The target is a DnaB-like helicase N-terminal domain-containing protein from Nostoc.

Target sequence: MIVIPYTYTEEPNFKPDNNRLPPCNTEAEELVLGGIFLDPNAIYQVKDRLRPEHFYIGAHKDIYQACLSVCKKGLPTGGPSGLLHVTSWLSDHDLLARIGGRNKLATLVDRTVSAVNIDSLAGLIIINANRREVIRTANELEYLAYDTQTEWTDICVAFENKTLKRKSAHREENGS

Starting nanobody, numbered sequentially along the chain: EVQLVESGGGLVQAGGSLRLSCVASGINYPLVLMAWYRQPPGNERDWVATIFAGLPSYADSVKGRFTVSRDNAKNTLYLQMNSLEPEDTATYYCWDFFGDIWGQGTLVTVSS

Predicted structure:
């Protein structure tokens, strides 16, 4: 068993590469969160463009949401006081255990060397999130192409809409 | 099971010095935020000093006299207390924020 040979008359270009990891930079995610915890002012470098949905790691998404929510209340997100506020927010929303508990937060702080210029690290997080969205769109288009009941013109419309929607979603971040 | 054990307390004359130790055992996470508190006889527990990611901070009443430090290799938090005053008499407690645990305390008595 069992390498299944290609028996088609066409070169296969649809074989999935299940071994490729999604684009992500988990180190950048950790360093941004750790930087926010080290410096009460660091979140202001990134809060206007970095969203929870940009994070690849679910725990990091929830932690960043907590940071944004604490910041929105006018409270610090960094230093001992900030850690208290963020930890309390996570506990109050039944998220603390799910993100890995207080140990996860301690690890983020311990691994972080500096809070300087976390904006550039946020850029790495955002770019990889955008790449993941391109992959998701490509997979949706691949699925539509295999569905022989889908009209060719509908595939073309979907392709245009999915690429234009990506530009529009970027603008919607600024409209809140 | 995480435990904090303080030691180094005792009786000392005013103007003297003591060094307190807090040894952490059973730790499976980094000790990045730890503090010293003290409870004078018949009073509430008061904050003394904190070390956060290597950065110390102090209550106004102890600035310049007390120094908090940590030995990462030994998982030990220290409090160097110099120029002790009778008002420093208290049971001193070590606290770990992320574990939310306290030690049993070590008594410091400063006689005039």
């Amino acid at each position: 068993m069992i390498v299944i040979p290609y028996t088609y008359t066409e070169e296969p270009n649809f074989k999935p590469d299940n071994n490729r990891l999604p684009p992500c930079n988990t180190e950048a995610e950790e360093l941004v969160l750790g930087g926010i915890f080290l410096d009460p002012n660091a979140i202001y470098q990134v809060k206007d463009r970095l969203r929870p949905e940009h994070f690849y790691i679910g725990a990091h998404k929830d932690i960043y949401q907590a940071c944004l929510s604490v910041c929105k209340k006018g409270l610090p997100t960094g230093g001992p006081s900030g850690l208290l506020h963020v930890t309390s927010w996570l506990s109050d929303h039944d998220l603390l255990a799910r993100i890995g508990g207080r140990n996860k937060l301690a690890t983020l702080v311990d691994r972080t060397v500096s809070a300087v210029n976390i904006d550039s690290l946020a850029g790495l997080i955002i770019i990889n999130a955008n790449r993941r969205e391109v992959i998701r769109t490509a997979n949706e288009l691949e699925y539509l192409a295999y569905d022989t009941q889908t009209e060719w013109t509908d595939i073309c419309v979907a392709f245009e809409n999915k690429t234009l929607k990506r530009k529009s979603a970027h603008r919607e971040e600024n409209g809140s | 099971e995480v435990q904090l054990v303080e030691s180094g307390g005792g009786l000392v004359q005013a103007g003297g010095s003591l060094r307190l130790s807090c040894v952490a055992s059973g730790i499976n996470y980094p000790l990045v935020l730890m503090a010293w508190y003290r409870q004078p006889p018949g009073n509430e527990r008061d904050w003394v000093a904190t070390i956060f990611a290597g950065l110390p901070s102090y209550a106004d009443s102890v600035k310049g006299r007390f120094t908090v430090s940590r030995d990462n290799a030994k998982n030990t938090l220290y409090l160097q207390m110099n120029s002790l005053e009778p008002e420093d008499t208290a049971t001193y407690y070590c606290w770990d924020f992320f574990g939310d645990i306290w030690g049993q305390g070590t008594l410091v008595t400063v006689s005039s």

The structures and binding outcomes described here are all computed, and none has been measured.

## Variant 1: P56T

P56, in the binder's CDR2, has no steady contact with the target. With threonine in its place, the variant ranks worse and cannot be placed on the target with confidence, so the starting nanobody remains the working design. Contacts do not explain the loss, though proline may help by restraining the loop's backbone.

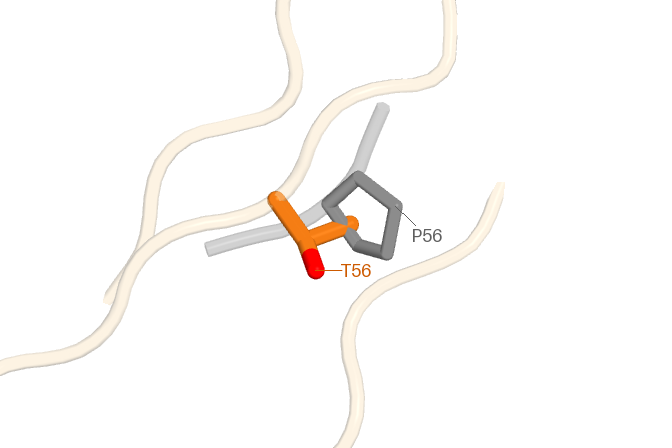
P56T, with the old side chain gray and the new one orange; target residues, blue in these close-ups, are too distant to appear here. Throughout, dashed lines are the polar contacts of just the one model drawn; the text follows the consensus of the predictions, so the two can differ.

## Variant 2: Y29L/P30K

In CDR1, Y29 rests against the target's N103, and P30 against A106, T107 and D110 on the same helix. Computed binding goes up, and this variant becomes the working design.

L29 has no lasting contact, while K30 keeps A106 and T107 and forms a hydrogen bond to N103. Lysine plausibly suits the site because its long stem can lie along the helix while its tip reaches a polar partner. The interface also shifts: the binder's W95 gains the target's L84 and F97 gains T87 and R102, whereas F52 loses L83 and F98 loses L83 and R102. Neither substitution can be credited alone.

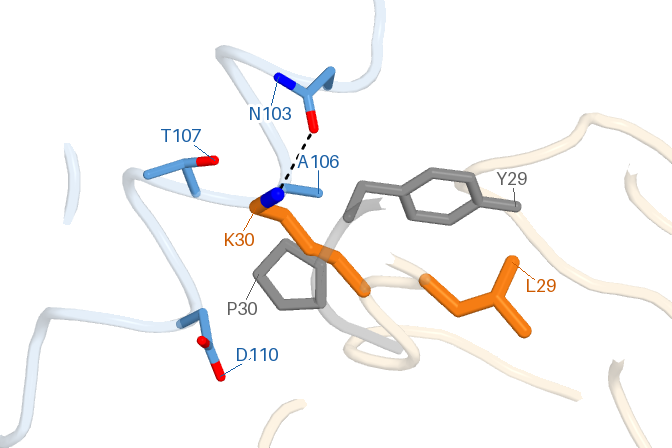
Y29L/P30K beside target residues N103, A106, T107 and D110.

## Variant 3: L33I/F52Y

The binder's L33, in CDR1, touches the target's P80, while F52, in CDR2, lies against L38, G79, P80 and V109. The pair of substitutions is predicted to diminish binding greatly and is dropped.

No reliable pose emerges. Isoleucine branches closer to the backbone than leucine, and tyrosine adds a hydroxyl that needs a partner. Either could disturb the fit around P80, and this variant cannot separate them.

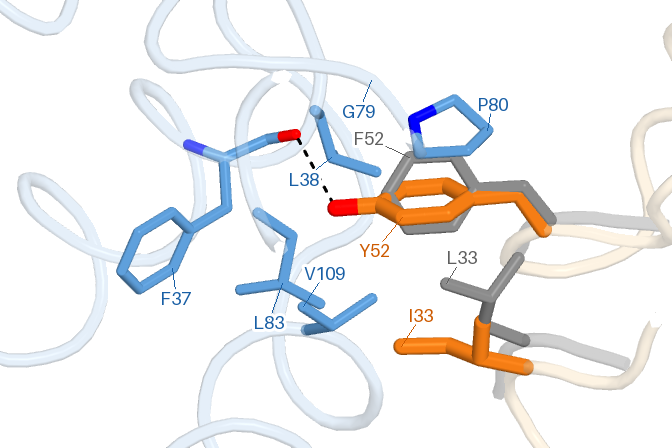
L33I/F52Y with target residues F37, L38, G79, P80, L83 and V109.

## Variant 4: L33A

The binder's L33, which contacts the target's P80, is shortened to alanine. The variant ranks far worse, leaving the working design unchanged.

Its position on the target is uncertain. Since this is the only substitution, leucine evidently matters despite its modest contact, perhaps by covering the proline ring or supporting neighboring binder side chains.

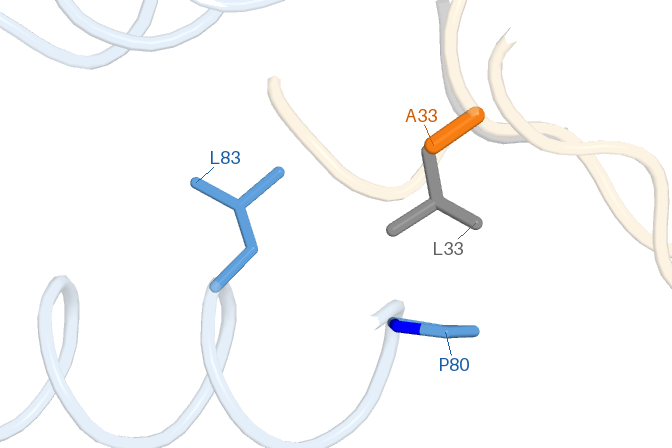
L33A laid onto the earlier design's pose, near target residues P80 and L83.

## Variant 5: L33K/D100A

L33 meets the target's P80, and D100, in CDR3, forms a salt bridge with the target's R102. Computed binding falls sharply, and neither substitution is kept.

The prediction settles on no convincing complex. Lysine brings a charge to a nonpolar contact and alanine removes an ion pair, so both are plausible causes.

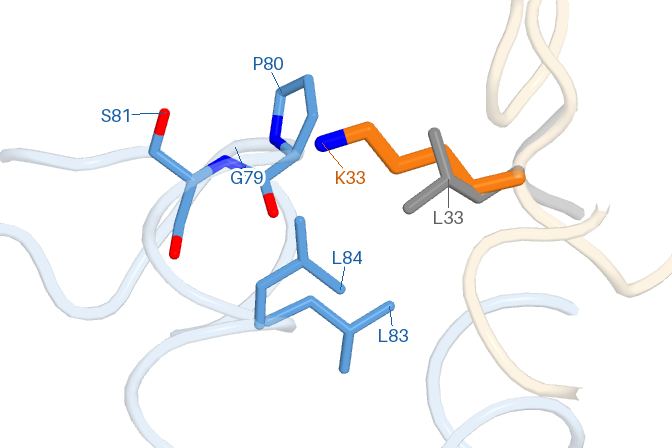
L33K laid onto the earlier design's pose, among target residues G79, P80, S81, L83 and L84.

## Variant 6: V32I/F52Y

V32, in CDR1, sits against the target's A106, V109 and D110, and F52 against L38, G79, P80 and V109. This variant is expected to be a much stronger binder and takes over as the working design.

I32 keeps valine's partners and may fill the space between them more fully. Y52 forms a hydrogen bond to the backbone of the target's F37, and its ring touches G79, P80, L83 and V109. Tyrosine thus appears to add a polar anchor while preserving aromatic packing, although the gain belongs to the pair. The result also points to L33I as the likelier problem in variant 3.

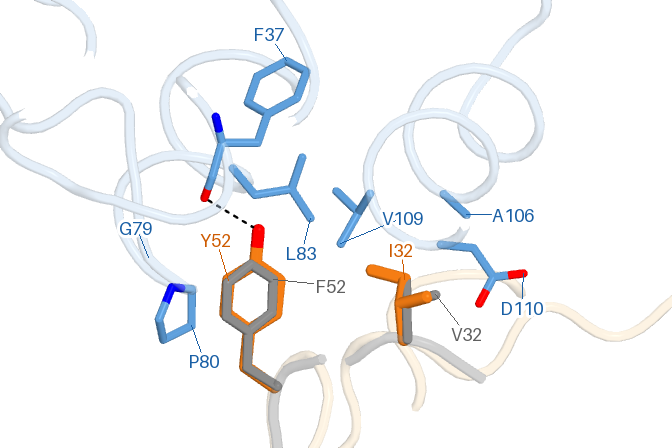
V32I/F52Y with target residues F37, G79, P80, L83, A106, V109 and D110.

## Variant 7: K30Q/D100E

The binder's K30 hydrogen-bonds to the target's N103 and touches A106 and T107, while D100 pairs with R102. Together the substitutions are predicted to be harmful, and the working design stands.

E100 preserves the salt bridge, but Q30 retains only A106. The lost contacts at position 30 offer the simpler explanation, though glutamate's extra length may also carry a cost.

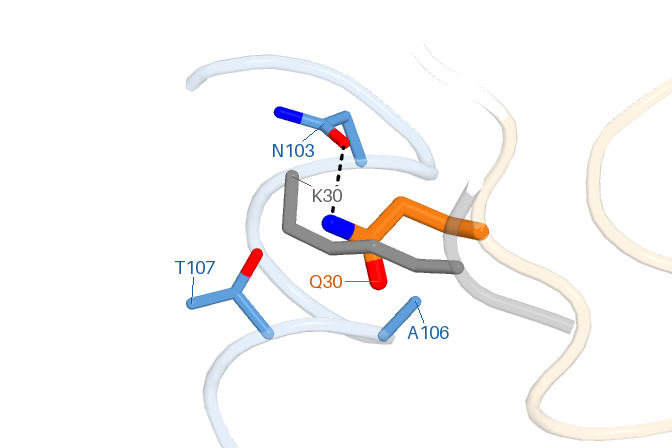
K30Q beside target residues N103, A106 and T107.

## Variant 8: K30P/Y52F

Two starting residues return, replacing K30, which meets the target's N103, A106 and T107, and Y52, which bonds to the backbone of F37. The variant ranks far worse and is set aside.

It has no dependable pose. Neither proline nor phenylalanine can make the side-chain hydrogen bond of the residue it replaces, which may account for the drop. Yet both were accommodated in the starting design, so their effect seems to depend on the surrounding residues.

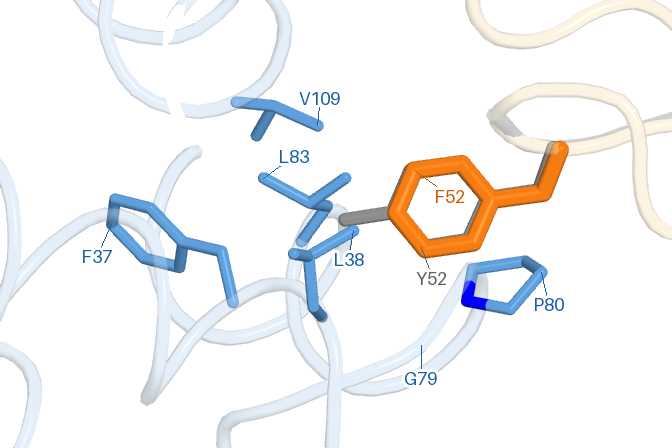
Y52F with target residues F37, L38, G79, P80, L83 and V109.

## Variant 9: Y52R/F97E

Y52 occupies the target patch around F37 and P80. F97, in CDR3, contacts the target's L83, L84, T87, R102 and L105 and makes a backbone hydrogen bond with R102. Computed binding goes down steeply, so both aromatic residues stay.

The variant cannot be confidently positioned. Placing charges on two largely nonpolar patches probably sacrifices packing and makes it costly to shed water.

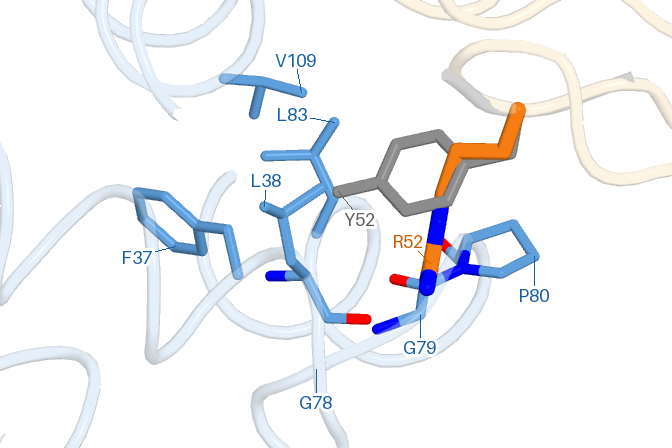
Y52R laid onto the earlier design's pose, with target residues F37, L38, G78, G79, P80, L83 and V109.

## Variant 10: F97I/D100Y

Both CDR3 residues engage the target's R102, D100 through its salt bridge and F97 as part of a broad contact extending to L83 and L84. The variant is expected to be a weaker binder and is not adopted.

I97 has no stable contact, and Y100 only grazes R102. The binder rearranges: K30 loses its bond to N103 and meets D110, the framework residue R70 forms a salt bridge with D110, and F98 trades N103 for L83. These new contacts apparently fail to make up for the lost ring and ion pair.

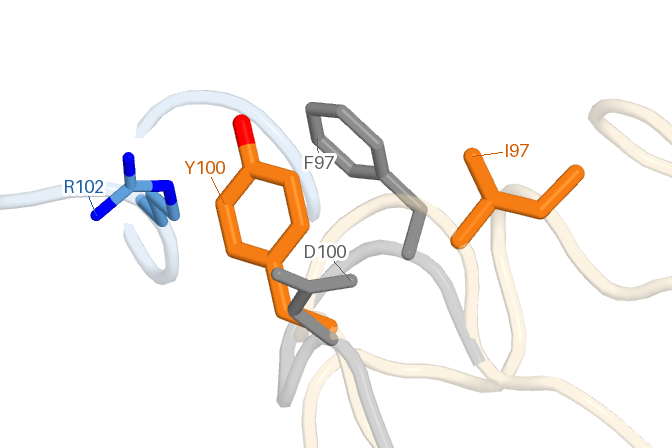
F97I/D100Y near the target's R102, with the old binder laid onto the new pose.

## Variant 11: Y52Q

Glutamine replaces the binder's Y52, which bonds to the target's F37 backbone and lies against G79, P80, L83 and V109. This single substitution is predicted to be very harmful and is discarded.

No trustworthy pose is found. Glutamine can donate a hydrogen bond, but it likely lacks the reach and flat surface that let tyrosine bond and pack at once.

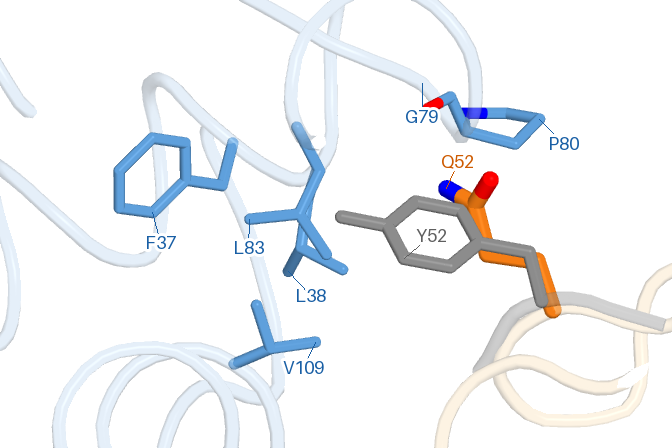
Y52Q laid onto the earlier design's pose, with target residues F37, L38, G79, P80, L83 and V109.

## Variant 12: Y52F/D100A

Y52 bonds to the target's F37 backbone, and D100 pairs with its R102. Replacing both is predicted to diminish binding severely, and the working design is retained.

The complex is again poorly defined. The ring at position 52 survives while two polar links disappear, suggesting that at least one of them is important.

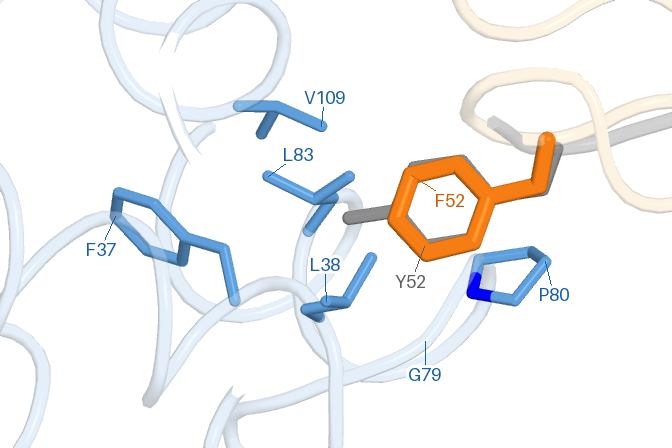
Y52F among target residues F37, L38, G79, P80, L83 and V109.

## Variant 13: Y52S/F97V

The binder's Y52 and F97 both touch the target's L83, with Y52 extending toward F37 and F97 toward R102. With serine and valine, the variant ranks far worse and goes no further.

It finds no well-supported placement. Serine keeps a hydroxyl and valine stays hydrophobic, but both are probably too short to span the surfaces the rings cover.

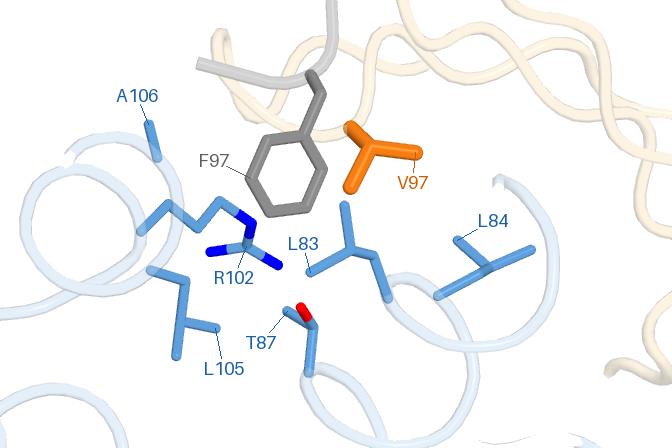
F97V with target residues L83, L84, T87, R102, L105 and A106.

## Variant 14: K30D/F97Y

K30 lies along the target's N103, A106 and T107, while F97 touches L83, L84, T87, R102 and L105. Computed binding goes down by a wide margin, and the working design holds.

D30 has no steady partner. Y97 keeps most of phenylalanine's contacts, including the backbone bond, and adds a hydrogen bond to T87, but loses L105. The short aspartate may be unable to reach the helix, or be repelled by the target's D110, though tyrosine could share the blame. An added hydrogen bond does not ensure a better design.

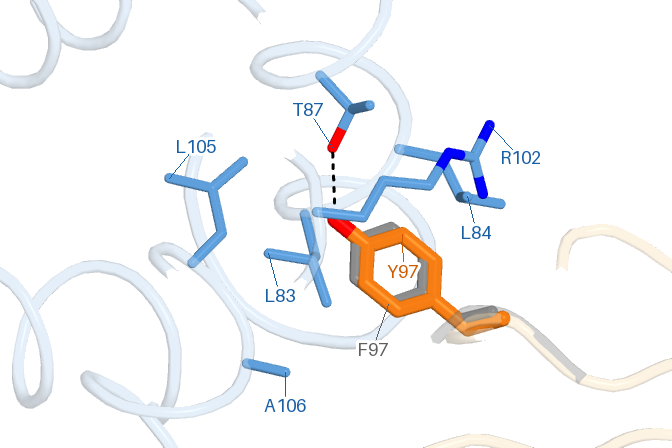
F97Y with target residues L83, L84, T87, R102, L105 and A106.

## Variant 15: F98V

In the working design, F98 of CDR3 touches only the target's N103. Valine here is predicted to boost binding, and the substitution is kept.

V98 contacts the same residue, so the contacts alone do not explain the gain. A large ring may be unnecessary beside this polar residue, and a compact side chain may let the loop settle more easily.

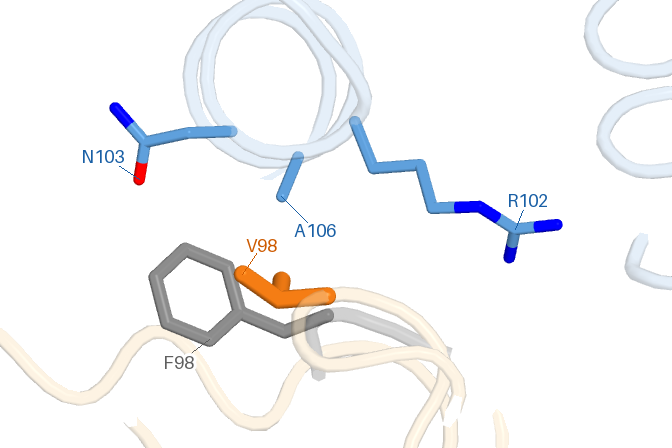
F98V near target residues R102, N103 and A106.

## The final design and what the target favors

Variant 15 is the best overall. It carries Y29L/P30K/V32I/F52Y/F98V, ranks far better than the starting nanobody and has a confidently predicted interface.

Final sequence: EVQLVESGGGLVQAGGSLRLSCVASGINLKLILMAWYRQPPGNERDWVATIYAGLPSYADSVKGRFTVSRDNAKNTLYLQMNSLEPEDTATYYCWDFVGDIWGQGTLVTVSS

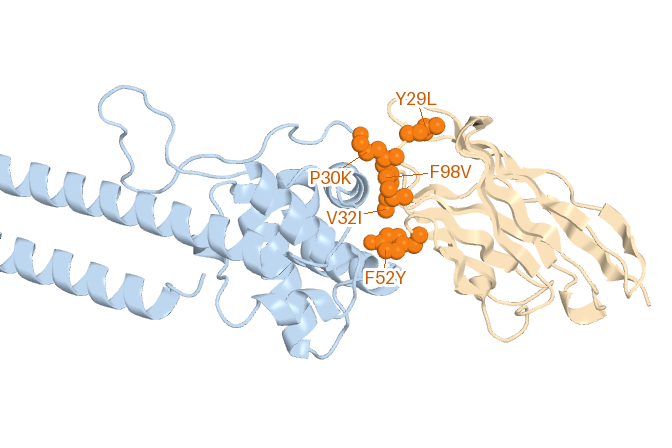
The final complex, with the target pale blue, the binder pale orange and the side chains that differ from the start shown as orange spheres.

The predictions favor two aromatic anchors on a mostly helical, largely nonpolar target surface. Tyrosine at binder position 52 covers G79, P80, L83 and V109 while bonding to the F37 backbone. Phenylalanine at 97 spans L83, L84, T87, R102 and L105, and its backbone bonds to R102.

Around these anchors, the favored binder residues are leucine at 33 against the target's P80, isoleucine at 32 against A106, V109 and D110, and a compact valine at 98 beside N103. W95, never varied, adds contact with L84. Aspartate at 100 supplies a salt bridge to R102. Lysine at 30 lies along A106 and T107, although its hydrogen bond to N103 is absent from the final model.

The predictions disfavor shrinking or charging the aromatic anchors, replacing L33, giving up K30 or D100, and exchanging the noncontacting P56 for threonine. The evidence is most direct for P56T, L33A, Y52Q and F98V, each tested alone; the other preferences are inferred from paired substitutions.